# Mutational analysis of a minibinder against a thioredoxin family protein

Target, a thioredoxin family protein from Microbacterium: MKIQVVHIDECPNWETTGDRVQAVLGRLGLPDVPVEFVLVETLVDAAAVGFAGSPTVLVDGEDVVPSAGQTTNIACRVYATETGLAGLPSESQIEAGIRARLS

Starting binder, 78 residues: SGPTYRIYALSEDYRVISPEEDGKNKLLLTFKDLKTKEIYKAPIKLSEEIIDKPKIVKAKRKDGKEASFKFKVEDLSN

The site centres on the target strand C76–Y79 and neighbouring loops, which carry E10, P12, S67, A75, A80 and L85. The binder's first strand pairs with the target strand through backbone hydrogen bonds, Y5 to target V78 and I7 to target C76, while its second strand lies beside target E10.

All structures and binding outcomes here are predicted computationally, and none is measured. Each candidate is built on the running best and compared with it.

## The first two strands and their surroundings

R15Q leaves predicted binding about the same, and the starting design remains the running best. In the second strand, arginine forms a salt bridge with target E10 and a hydrogen bond to the backbone of target E41. Glutamine retains only the packing against target I74, suggesting that those polar interactions contribute little.

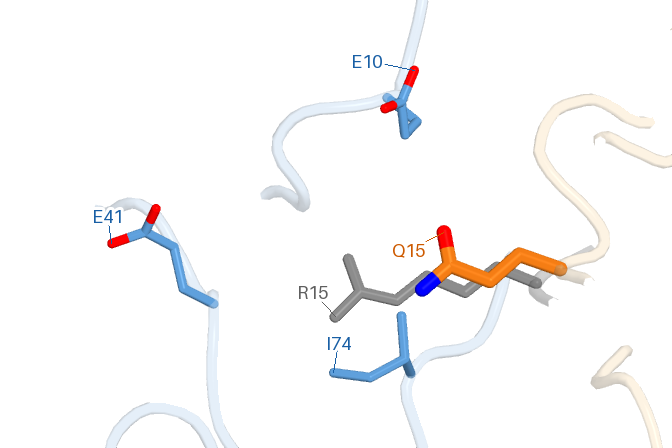
R15Q beside target E10, E41 and I74, with the old side chain in gray, the new one in orange and target residues in blue. Here and below, any dashes link polar atoms that lie close in one sampled model; the description keeps to bonds found in a majority of the models.

Y5L has no clear effect on the modelled interface and is not kept. Leucine, like tyrosine, rests against target V78 and preserves the backbone pairing, so the tyrosine ring seems to offer no particular advantage.

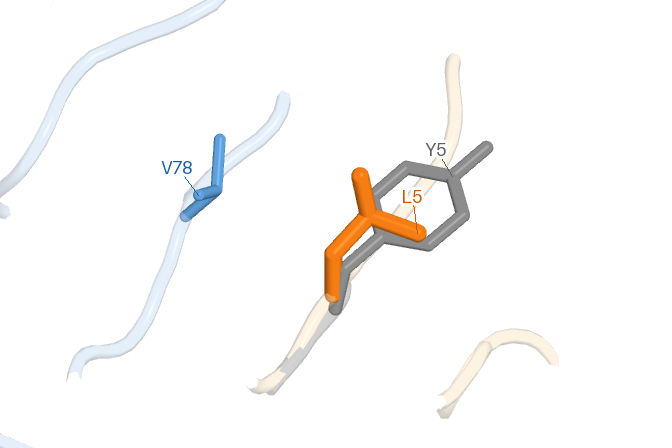
Y5L with target V78.

R15K/L27E is predicted to weaken binding and is discarded. Lysine keeps the salt bridge to target E10 but gives up target E41 and I74. In the fourth strand, L27 lies against target V78 and L85, whereas glutamate only grazes L85. A carboxylate beside these nonpolar side chains is a plausible cost, although neither mutation is tested alone.

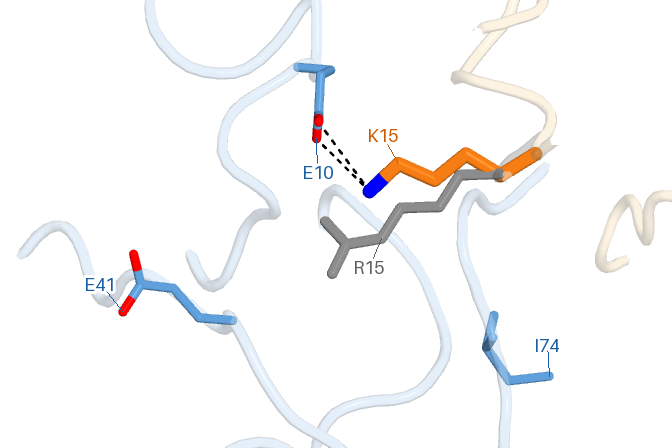
R15K with target E10, E41 and I74.

With I17W, predicted binding is essentially unchanged, as is the running best. Isoleucine contacts target E10, and the larger indole also reaches target P12 and C76. Losses elsewhere, including the contact between binder Y8 and target N73, may offset the added packing.

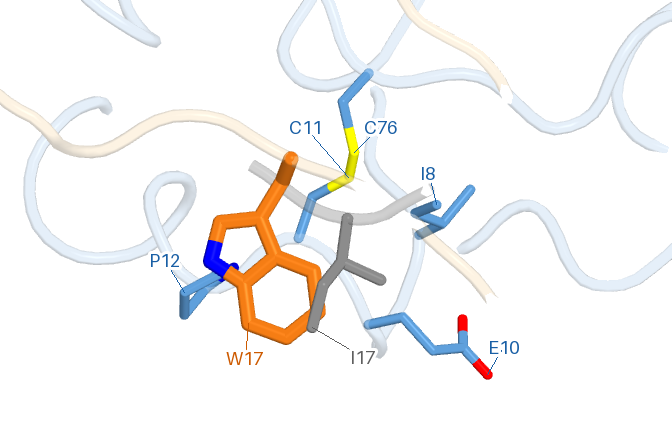
I17W among target I8, E10, C11, P12 and C76.

## The loops next to the strands

G2N makes little difference to the modelled interface and is set aside. Glycine in this N-terminal loop only brushes target A80, and asparagine remains similarly peripheral to target A80 and Q93.

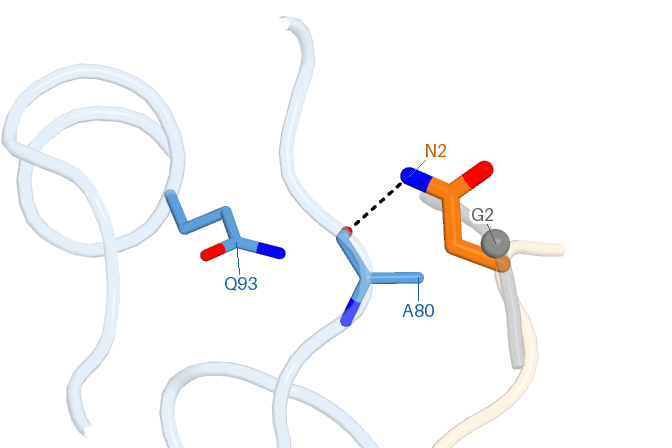
G2N near target A80 and Q93.

The modelled interface improves with S18G, which becomes the running best. Serine, in the loop after the second strand, sits against target P12, while glycine only skims target P12 and C76. Elsewhere, binder E21 gains contact with target A86, and binder T4 trades packing against target Y79 for hydrogen bonds to target R77 and the V78 backbone. Glycine's small size and conformational freedom may let the surrounding residues settle more favourably.

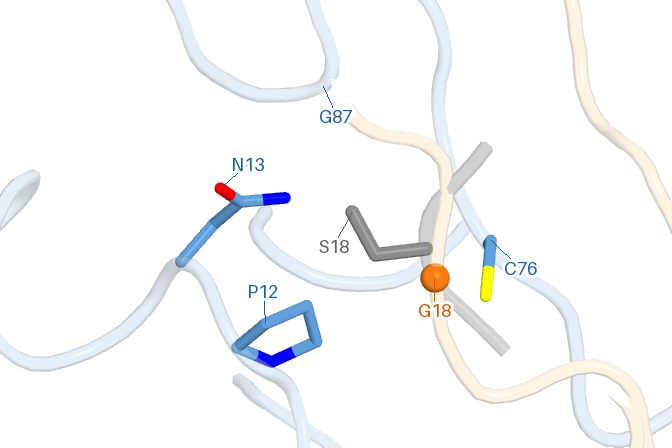
S18G with target P12, N13, C76 and G87.

## The pairing strand and the C-terminal loop

I7V is neutral for predicted binding and is not retained. The backbone hydrogen bond to target C76 persists, while side-chain packing shifts from target V78 to C76. Either β-branched hydrophobic residue appears to suit this strand position.

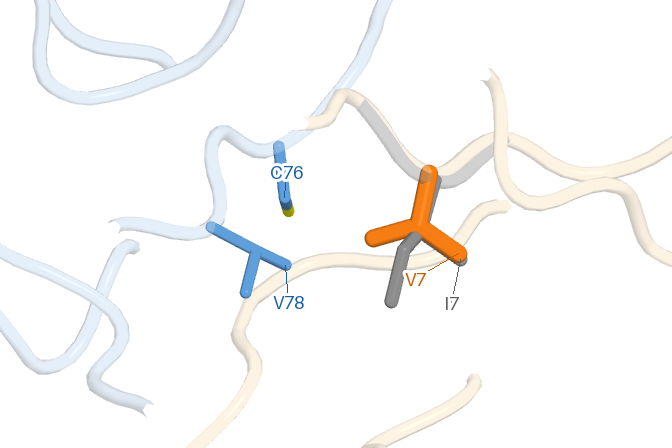
I7V beside target C76 and V78.

Y5W is predicted to strengthen binding and joins S18G in the running best. Tryptophan keeps tyrosine's backbone pairing and packing with target V78 and extends to target A80 and L85. Since leucine merely matches tyrosine, the benefit probably comes from a ring system broad enough to span this nonpolar patch.

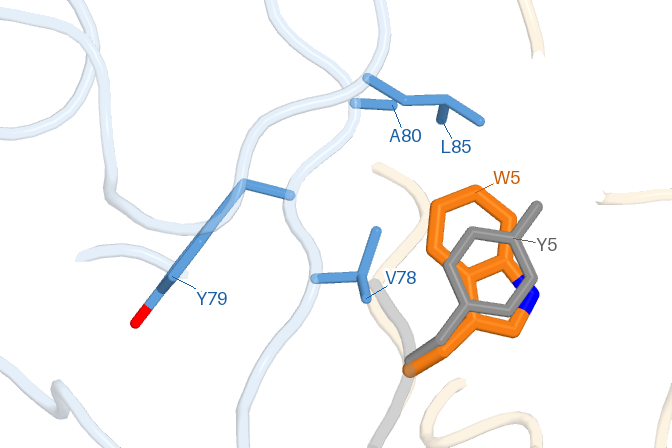
Y5W with target V78, Y79, A80 and L85.

L76I improves the modelled interface and is carried forward. In the C-terminal loop, both isomers lie against target S67 and R77 and share a backbone hydrogen bond with target A68. The contacts do not explain the gain.

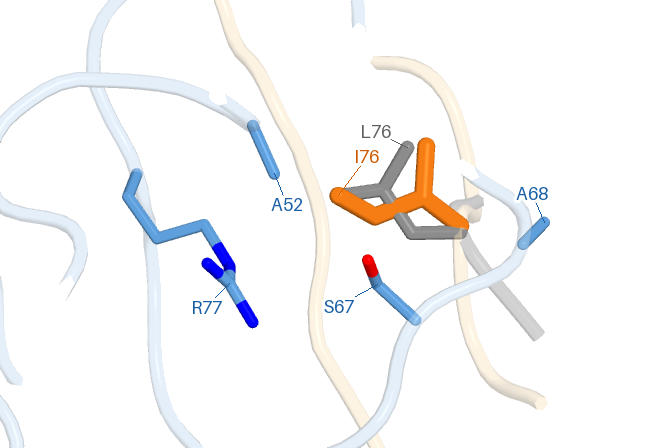
L76I among target A52, S67, A68 and R77.

## Either side of the strand pair

For R6N/R15V, the prediction is stronger binding, and both mutations enter the running best. R6 touches and hydrogen-bonds to target T71, whereas the shorter asparagine rests on target A75. R15, by now without its salt bridge, lies against target I74, which valine hardly reaches. Binder I7 and P19 gain packing with target C76 and V78, respectively. Shedding long, flexible, charged side chains may help the strands seat, but neither mutation can be credited individually.

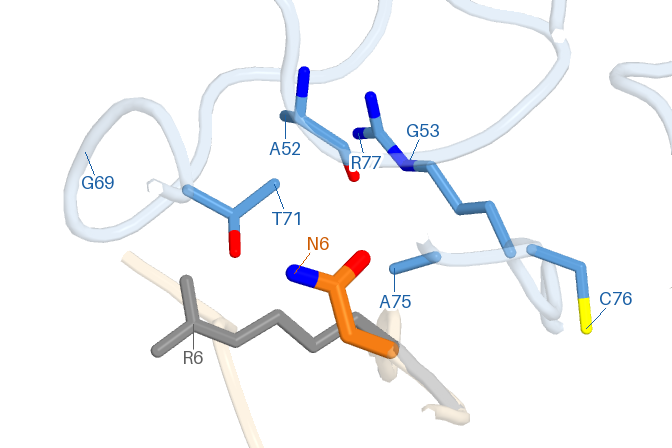
R6N with nearby target residues, including G69, T71, A75 and R77.

The modelled interface deteriorates sharply with N25K/L27R, and the candidate is dropped. Loop residue N25 contacts target L85, but lysine finds no stable partner. Arginine replaces the packing of L27 against target V78 with a hydrogen bond to the target L85 backbone, and binder I7 and P19 lose packing with target C76. Together with R15K/L27E, this suggests that position 27 disfavours either charge, though both candidates carry a second mutation.

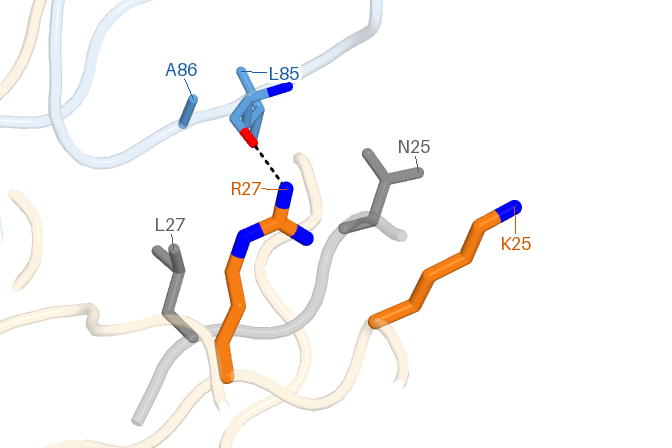
N25K/L27R near target L85 and A86, with the old binder superimposed on the new pose.

## The strand edge at target N73 and A75

Y8F leaves the modelled interface much as it was, so tyrosine stays. Both rings contact target N73 and A75, which implies that the hydroxyl is dispensable.

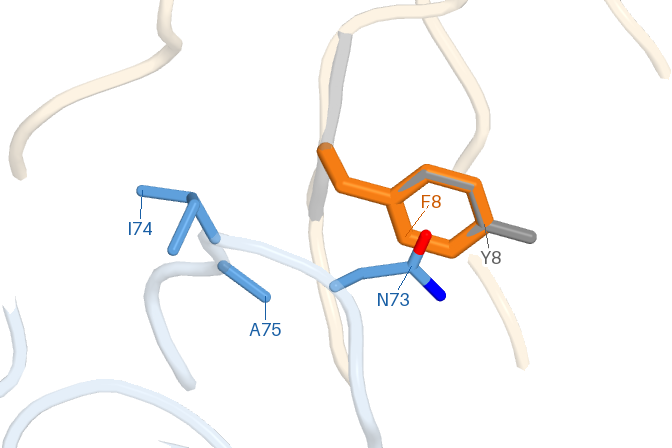
Y8F with target N73, I74 and A75.

Predicted binding weakens with Y8M, which is not adopted. Methionine still touches target N73 and A75, but binder P3 loses its backbone hydrogen bond to target A80, and binder T4 loses its hydrogen bond to target R77 and contact with target V65. A flexible side chain may support the strand less well than a ring.

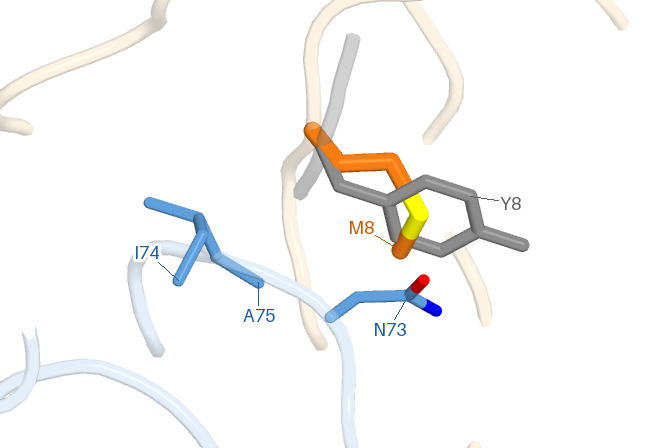
Y8M beside target N73, I74 and A75.

Y8T is predicted to bind about as well as the running best and does not replace it. Threonine keeps contact with target A75 but not N73, so neither a ring nor the N73 contact seems essential. Tyrosine, phenylalanine and threonine all favour β-strands, which may be what separates them from methionine here.

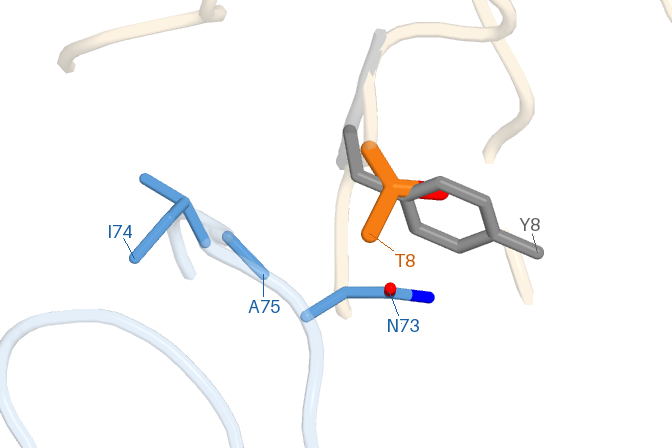
Y8T near target N73, I74 and A75.

## The surface around target V78

W5V is predicted to weaken binding greatly, and tryptophan is retained. Valine preserves backbone pairing and packing with target V78 but no longer covers target A80 or L85, and binder P3 loses its hold on A80. This supports the inference that reach across the patch matters more here than hydrophobicity alone.

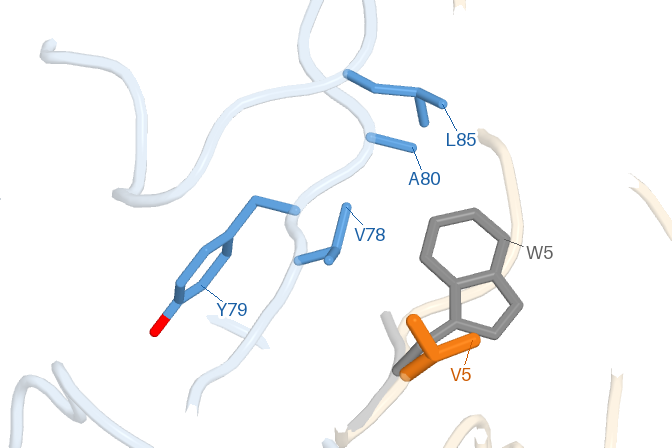
W5V with target V78, Y79, A80 and L85.

With G18F, the modelled interface deteriorates markedly, so glycine stays. Glycine makes only glancing contacts, whereas phenylalanine presses against target C76, R77, V78 and G87. Binder I7 and P19 lose their packing with target C76, and P19 loses its backbone hydrogen bond to target N13. The ring appears to gain its contacts by displacing its neighbours.

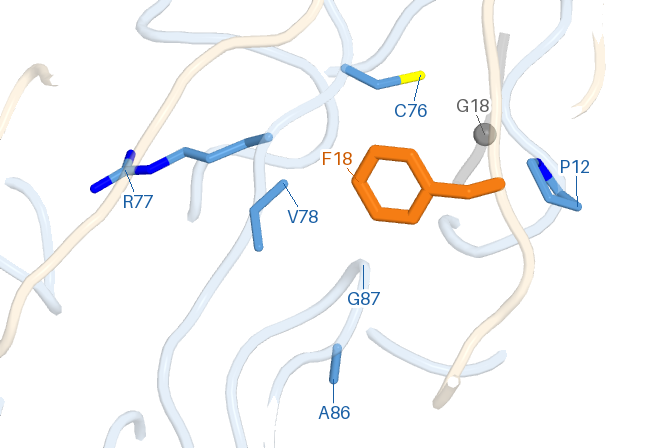
G18F among target P12, C76, R77, V78, A86 and G87.

## The interface as a whole

The best design overall is Y5W/R6N/R15V/S18G/L76I. Its modelled interface is greatly improved over the start and is predicted with confidence.

Final binder: SGPTWNIYALSEDYVVIGPEEDGKNKLLLTFKDLKTKEIYKAPIKLSEEIIDKPKIVKAKRKDGKEASFKFKVEDISN

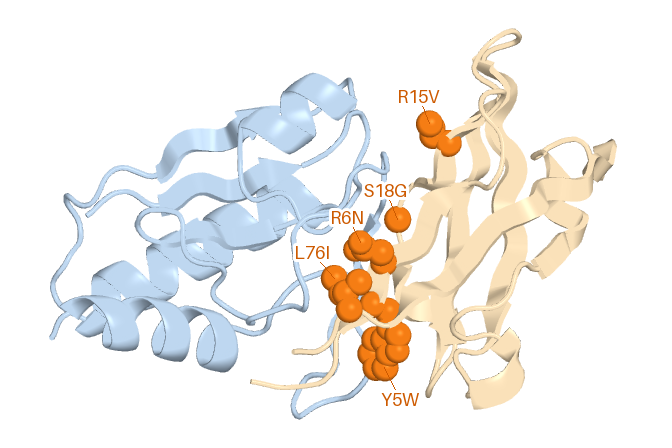
The final complex, with the target in pale blue, the binder in pale orange and side chains that differ from the start as orange spheres.

The predictions favour a binder whose backbone pairs with target A80, V78 and C76 through positions 3, 5 and 7, with T4 adding hydrogen bonds alongside. Position 5 does best with tryptophan spanning target V78, A80 and L85. Position 7 accepts isoleucine or valine, and position 8 accepts tyrosine, phenylalanine or threonine. Glycine is preferred at position 18, next to P19, which covers target C76, V78 and G87. Isoleucine is favoured at position 76, as are N6 and V15 taken together.

The predictions disfavour a small side chain at position 5, methionine at position 8, bulk at position 18 and, less certainly, charge in place of the leucine at position 27. Extra contacts alone do not ensure stronger predicted binding: the favoured side chains cover the nonpolar surface around target V78 while leaving the strand pairing and neighbouring packing intact.